Scientist: A phenylalanine at the end of a helix marks the site on our target, a TerB family tellurite resistance protein from Cyanophyceae.

The target sequence is: MSATPAPPPITPHQMNILRAVTAMAWSDGVLEAAEVEVMATRLSQGFHPNPEGQSELARHIREYFTQRIPLAEVLPKVPNPEDRRLILKLGYLVITASARTPEEPRINMEEQAAFQQLVSALDLPDSVVESVSEEASQELGDVQVEPIEVLISGFTQHYSCTH

The starting minibinder, with 90 residues and three helices, is: SSRERRKHFILRLIWVAAFKFLLRNLRKFVRNMSKEERVRISREYYERYLRAFRSFLREVGIKDEAMRKSTEEIMRKMFEKFLREIVREN

Co-folded model of the target and the binder:
């Protein structure tokens, strides 16, 4: 039975942003290949109402997430400085949210090293990096909200400005 | 563990960010429909996305109910705001 029409898929631009963020998660093997496969299947089911569209999207997600893809391969596909700024902010918030757990600060150190690799790869002026880091730190420090809500606010603001 | 908590945070981030992208695409998709159809179609996609998220958590063995509920609450807030916006648009 035909049911719900399908919206446009996640754009290549949006997918590249997610790839950059997830590259930090792969730096120490946080996601297993089996978990990526389940994610590809279920995320595609969340976007598409029919099996054929689901299979095509799942194939693209598998392609993007099944290998440790070096930042050097991802970032040329994201040349826009405002997108790179967003990637930096998301990376900072991921690191900071992980570090806010008092239990194991040494994992923060490994994530900080991955963050510094991201900073280096983004090739943004130091002033931009400092501005982004300060902005994100203020958003997290001044409110009693989950870091995820801070990230979503940033997405909303960013996409409003760039479209 | 700290590694497990980081994994959960990354997974939450991916699912919530992808949901934001879904809503943005859905806004464009339903723009020319009647207001009743915009709400109906959007709610179908929202409920489908939640089912997919729950199935994902079950299949990877994540049993943290508080994490699931917190993540769903964030997406519910996003969806309620989205609904208000698309009803106001012409």
């Amino acid at each position: 039975m035909s049911a719900t029409p399908a919206p446009p898929p996640i754009t290549p631009h949006q997918m590249n942003i997610l790839r950059a963020v997830t590259a930090m998660a792969w730096s120490d093997g946080v996601l297993e290949a089996a978990e990526v496969e389940v994610m590809a299947t279920r995320l595609s089911q969340g976007f598409h109402p029919n099996p054929e569209g689901q299979s095509e999207l799942a194939r693209h997600i598998r392609e993007y997430f099944t290998q440790r893809i070096p930042l050097a391969e991802v970032l040329p596909k994201v040349p826009n400085p405002e997108d790179r700024r967003l990637i930096l902010k998301l990376g900072y918030l991921v690191i900071t949210a992980s570090a806010r757990t008092p239990e194991e600060p040494r994992i923060n150190m490994e994530e900080q090293a991955a963050f510094q690799q991201l900073v280096s790869a983004l090739d943004l002026p130091d002033s931009v990096v400092e501005s982004v880091s300060e902005e994100a730190s203020q958003e997290l420090g001044d409110v009693q909200v989950e870091p995820i809500e801070v990230l979503i606010s940033g997405f909303t603001q960013h996409y409003s400005c760039t479209h | 563990s700290s590694r497990e908590r980081r994994k959960h945070f990354i997974l939450r981030l991916i699912w919530v960010a992808a949901f934001k992208f879904l809503l943005r695409n859905l806004r464009k998709f339903v723009r020319n429909m009647s207001k009743e159809e915009r709400v109906r179609i959007s709610r179908e996609y929202y409920e489908r996305y939640l089912r997919a998220f729950r199935s994902f958590l079950r299949e990877v063995g994540i049993k943290d109910e508080a994490m699931r509920k917190s993540t769903e609450e964030i997406m519910r807030k996003m969806f309620e705001k989205f609904l208000r916006e698309i009803v106001r648009e012409n």

Colleague: That phenylalanine is the target's F47. All structures and outcomes here come from comparing computed models of the interface, and none is measured.

Scientist: How does the binder mutation W15R stack up against the start?

Colleague: Roughly level in predicted binding. On the binder's first helix, W15 rests against target R42 and L43. Arginine keeps both and reaches M39, so its long stem may stand in for the ring. The start remains the working design.

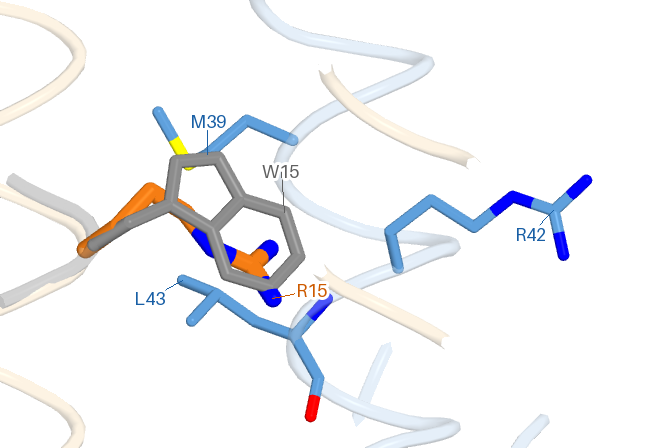
W15R beside target M39, R42 and L43, with the old side chain gray, the new one orange and target residues blue. Dashes in these pictures mark polar contacts in a single prediction; the text follows the consensus of the predictions, so the two can differ.

Scientist: Are R6H, A18R and F21E together deleterious?

Colleague: Yes, severely so in the prediction. In the first helix, R6 forms salt bridges with target D28 and E111, A18 touches target F47, and F21 lies among target Q14, L18, F155 and Y159. This design cannot be placed reliably. Putting charges against greasy surfaces could be costly, but no mutation can be singled out.

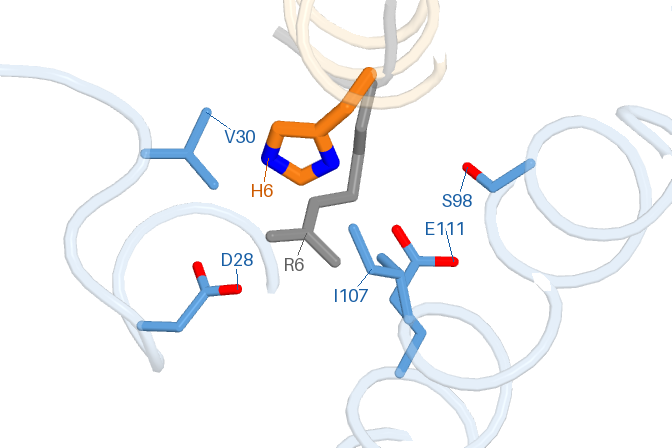
R6H laid onto the earlier pose, near target D28 and E111.

Scientist: Does binding survive K7E, F9I and L22Q intact?

Colleague: No, it is predicted to weaken. Along the first helix, K7's salt bridge with target E35 becomes a meeting of like charges. Isoleucine at 9 keeps target V94 but loses P147 and L151, and glutamine at 22 sets a polar group against target F47. Any of these could contribute.

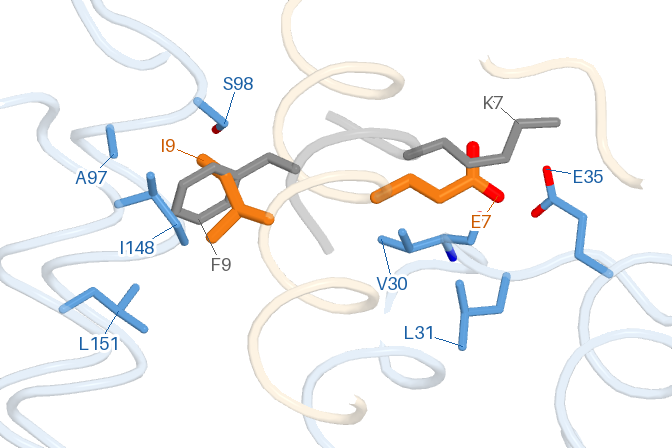
F9I and K7E near target V30, E35, A97 and I148.

Scientist: Does R24E leave binding unchanged?

Colleague: No, predicted binding goes up, and this becomes the working design. The first-helix arginine lies against target Y159 and H163, whereas glutamate hydrogen bonds to target Q14. That bond may help, though contacts also change elsewhere, with binder I14 reaching target F65.

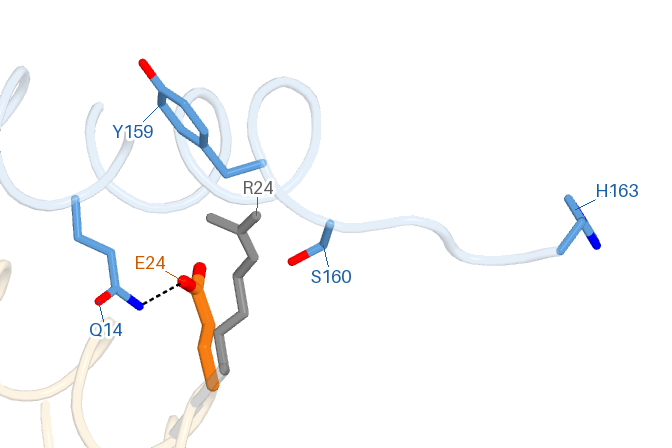
R24E with target Q14, Y159 and H163.

Scientist: How does a design with R48M and F56S compare with that?

Colleague: It is predicted to fall behind. Both sit on the second helix. Methionine at 48 keeps target P49 and trades G46 for H48. Binder F56 covers target V38, M39 and R42, while serine reaches only R42. Losing that hydrophobic cover is a plausible cause, though the mutations come as a pair.

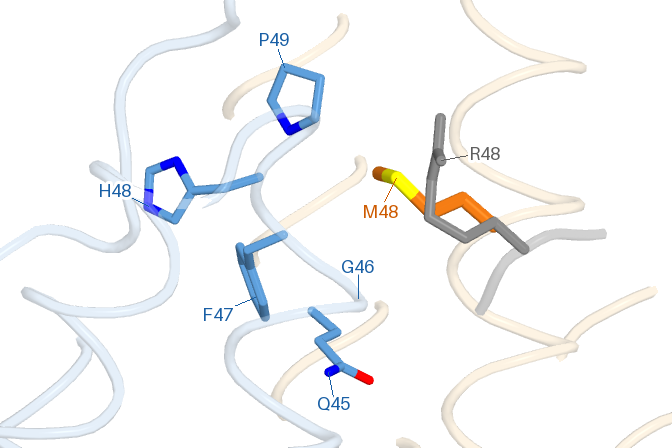
R48M beside target G46, H48 and P49.

Scientist: Is F21I deleterious?

Colleague: No, it is modelled as neutral, and the working design stays. Isoleucine loses target I17 but keeps Q14, L18 and F47, suggesting that this first-helix position can manage without an aromatic ring.

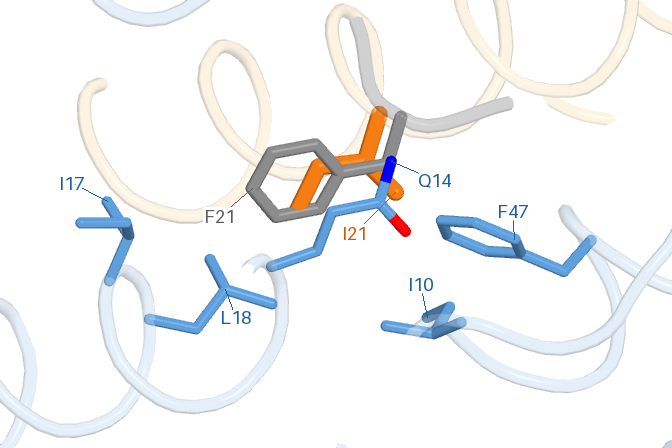
F21I among target Q14, I17, L18 and F47.

Scientist: Does binding come through K7T intact?

Colleague: No, the prediction is weaker. Lysine lies along target V30 and L31 and pairs with E35, while the short, neutral threonine keeps only V30. In this pose, lysine's reach and charge appear useful.

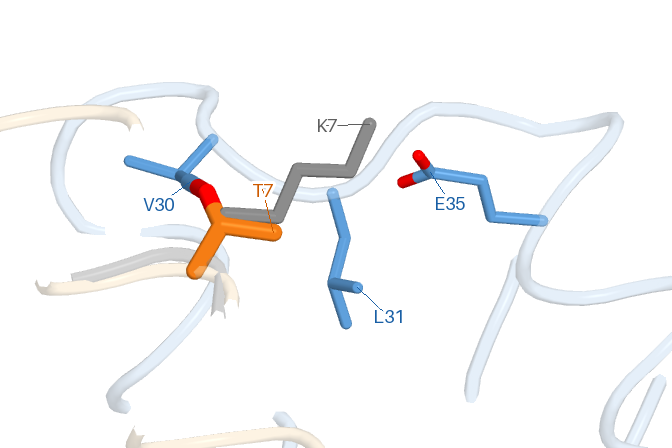
K7T next to target V30, L31 and E35.

Scientist: Do R12H, N25H and E59I leave binding as it is?

Colleague: No, computed binding goes down. First-helix R12 loses its salt bridge to target E146, and second-helix E59 loses its own to target R42. Histidine at 25 still bonds to the backbone of target P8 and adds P9, but gives up Q14. The missing charge pairs may outweigh the added contact.

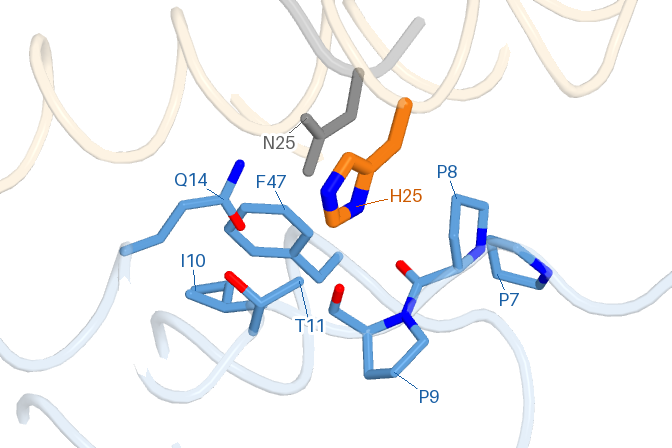
N25H by target P8, P9 and Q14.

Scientist: Where does E59W alone stand against the working design?

Colleague: Far behind in predicted binding. Tryptophan touches target V38 and R42, but cannot make glutamate's salt bridge with that arginine. As with isoleucine, hydrophobic contact seems a poor substitute for the negative charge.

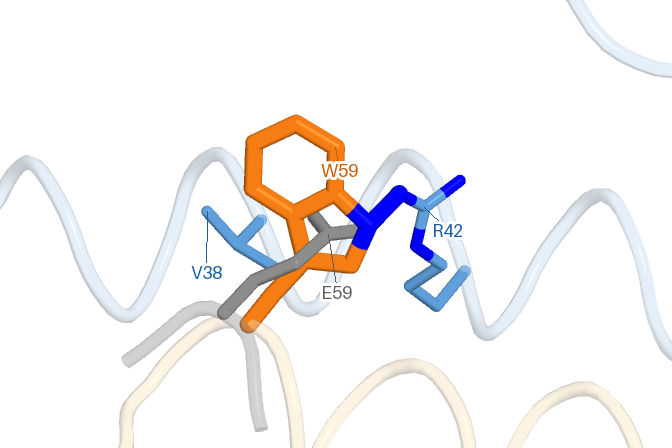
E59W with target V38 and R42.

Scientist: Are R3Y, L22Y and F56W harmful?

Colleague: Yes, the predicted loss is large. Near the binder's tip, position 3 moves its backbone hydrogen bond from target G29 to V30. Tyrosine at 22 keeps target F47 and bonds to the G46 backbone, while tryptophan at 56 has the same partners as phenylalanine. The contacts don't explain such a drop.

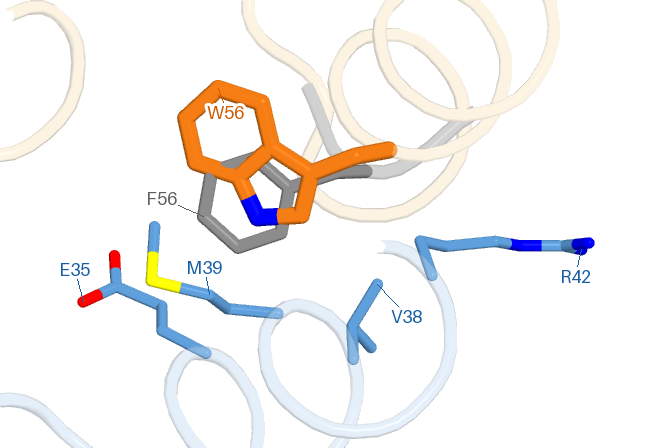
F56W against target V38, M39 and R42.

Scientist: Does binding survive L22Y paired with V60F?

Colleague: No, it is expected to weaken greatly. Tyrosine again bonds to target G46. On the second helix, phenylalanine at 60 keeps target E35 and V38 and adds L31, while binder Y49 loses target L43. Crowding is possible, and both L22Y designs fare poorly, but neither isolates it.

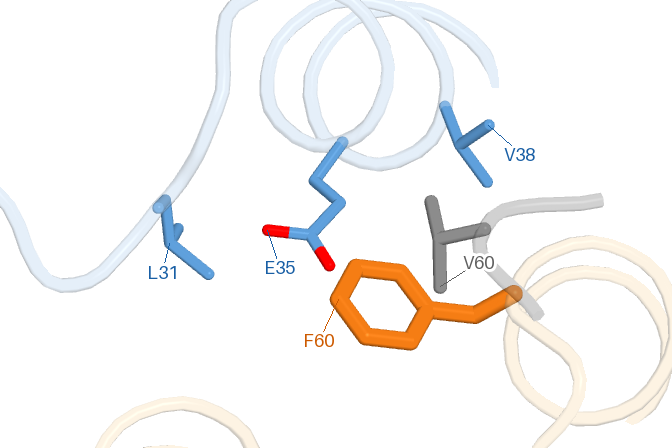
V60F near target L31, E35 and V38.

Scientist: Does R5D leave binding unchanged?

Colleague: Yes, about the same in the prediction, and it isn't kept. First-helix R5 only grazes target S98 and R100, and aspartate finds no lasting partner, so there is probably little to lose.

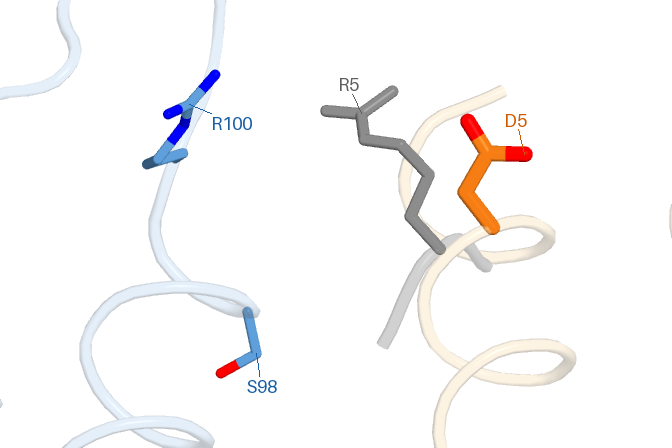
R5D with target S98 and R100.

Scientist: How do I10W and E24V stack up?

Colleague: Ahead in predicted binding, and both enter the working design. In the first helix, I10 touches target A25 and V94. Tryptophan keeps those, adds V21 and M24, and hydrogen bonds to D28, so its broad ring and NH seem suited to a greasy patch with an acidic edge. Valine at 24 gives up the bond to target Q14 and makes little contact. Tryptophan is the likelier contributor, though the pair cannot establish that.

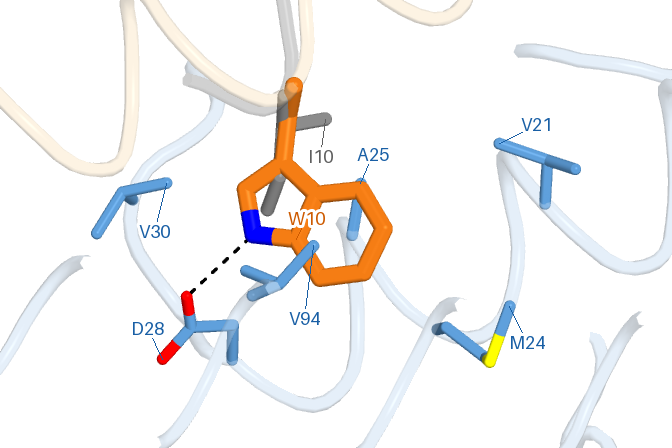
I10W among target V21, M24, A25, D28 and V94.

Scientist: Is R5Y deleterious?

Colleague: No, it is predicted to be advantageous, and it is carried forward. Arginine at this stage just brushes target T101, whereas tyrosine settles against A97. The ring may supply packing that neither arginine nor aspartate offers.

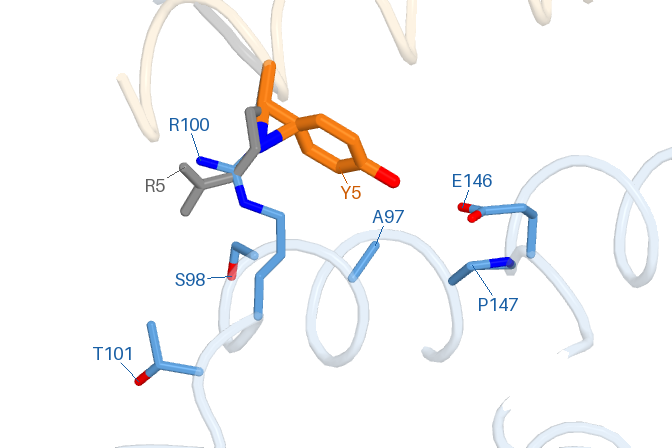
R5Y beside target A97, R100 and T101.

Scientist: Does binding survive S2G, K7E and F21I intact?

Colleague: Yes, and it is predicted to improve, making this the working design. Position 2 stays marginal, skimming target E110 in place of S98. Glutamate at 7 loses the salt bridge and sits by the like charge of target E35. Isoleucine at 21 keeps target Q14 and L18, trading I17, F155 and Y159 for F47.

The pose also shifts, bringing binder Y5, R6 and H8 to target E110, A114 and R100, respectively. That may explain why a mutation neutral alone and another from a weaker design can belong to a better combination.

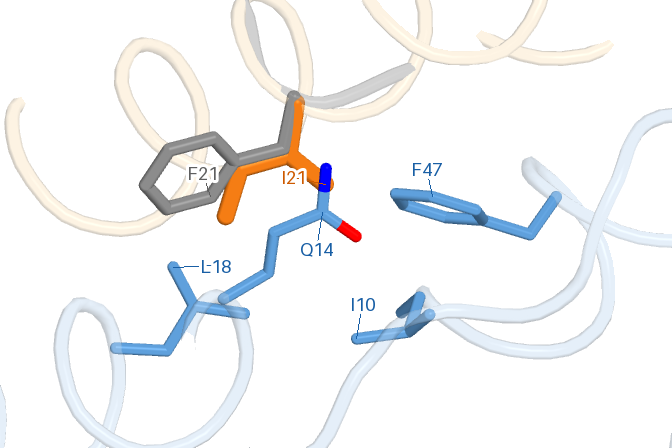
F21I with the old binder laid onto the new pose, near target Q14, L18 and F47.

Scientist: Do Y49W and K77Y leave binding unchanged?

Colleague: No, modelled binding drops sharply. Second-helix Y49 fits against target L43, G46 and F47, and third-helix K77 pairs with target D142. No dependable pose emerges for the new design, so an oversized ring and a lost charge pair are only possible explanations.

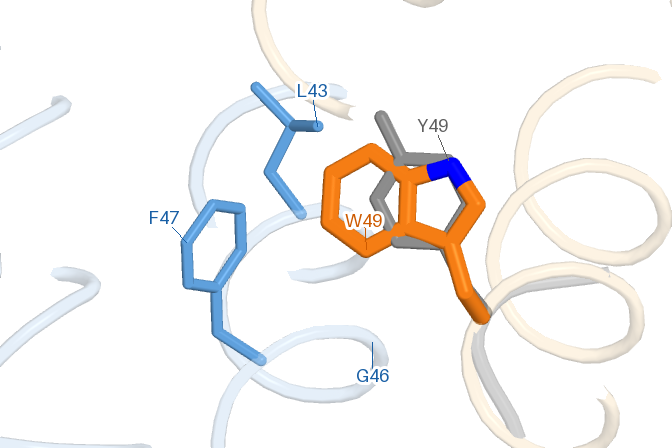
Y49W laid onto the earlier pose, by target L43, G46 and F47.

Scientist: How does R12S with A18I compare?

Colleague: It is predicted to trail far behind. Binder R12 now bonds to the backbone of target V94 and A97 and pairs with E111, while binder A18 nestles against target L18 and F47. The new design sits differently, with serine at target F47 and isoleucine at F155. Lost polar anchoring or added bulk at 18 could displace it.

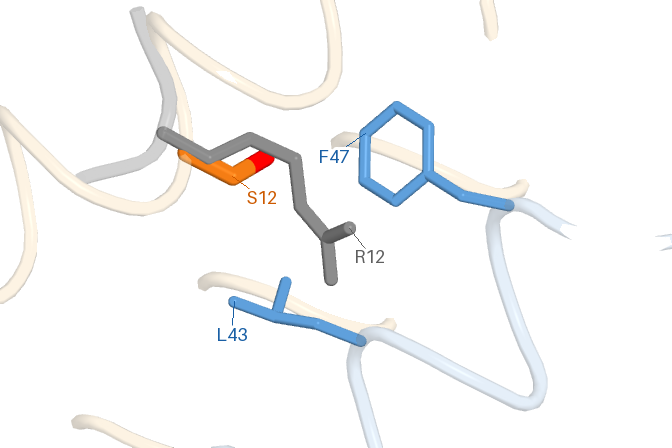
R12S with the old binder laid onto the new pose, near target L43 and F47.

Scientist: Is R12K deleterious?

Colleague: No, it is computed to be neutral, so arginine stays. Lysine gives up the backbone bonds and the bridge to target E111, yet still touches V94 and bonds to S98. A long, positive side chain may matter more than its exact partners.

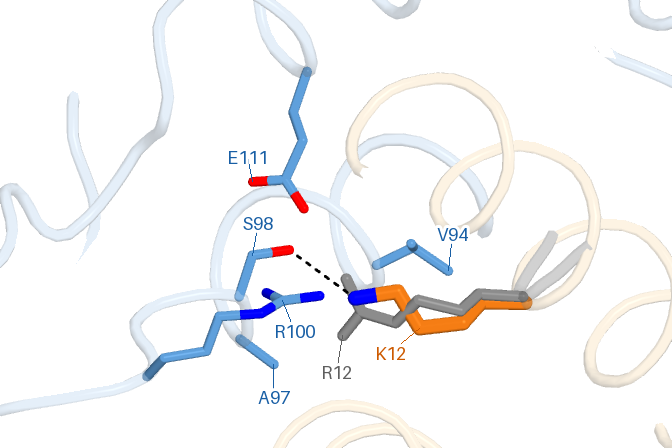
R12K among target V94, A97, S98 and E111.

Scientist: Which design comes out best overall?

Colleague: The one carrying S2G, R5Y, K7E, I10W, F21I and R24V relative to the start. It is predicted to bind far better, with a confidently modelled interface.

Its sequence is: SGREYREHFWLRLIWVAAFKILLVNLRKFVRNMSKEERVRISREYYERYLRAFRSFLREVGIKDEAMRKSTEEIMRKMFEKFLREIVREN

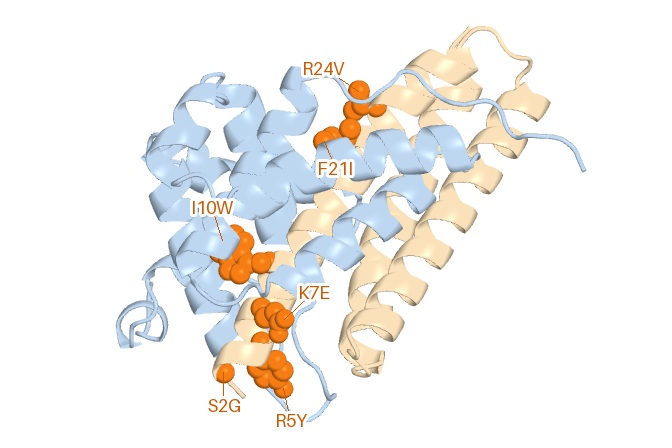
The final complex, with the target pale blue, the binder pale orange and side chains that differ from the start as orange spheres.

Scientist: So what does this target want from a binder?

Colleague: The predictions favor a hydrophobic face on the first helix, with binder F9, W10, L13 and I14 covering the surface around target V21, A25 and V94, and W10 also bonding to target D28. They favor tyrosine at binder position 5, a long positive residue at 12, and a hydrophobic one at 21. Binder A18, L22 and Y49 surround target F47. On the second helix, the preference is for phenylalanine at 56 over target V38 and M39, and glutamate at 59 facing target R42.

They argue against removing that glutamate's charge. Less certainly, because those mutations come in groups, they disfavor extra bulk or charge around target F47, resizing binder F56 and enlarging binder V60. Binder position 7 depends on context: lysine beats threonine in the earlier pose, yet the shifted pose accommodates glutamate.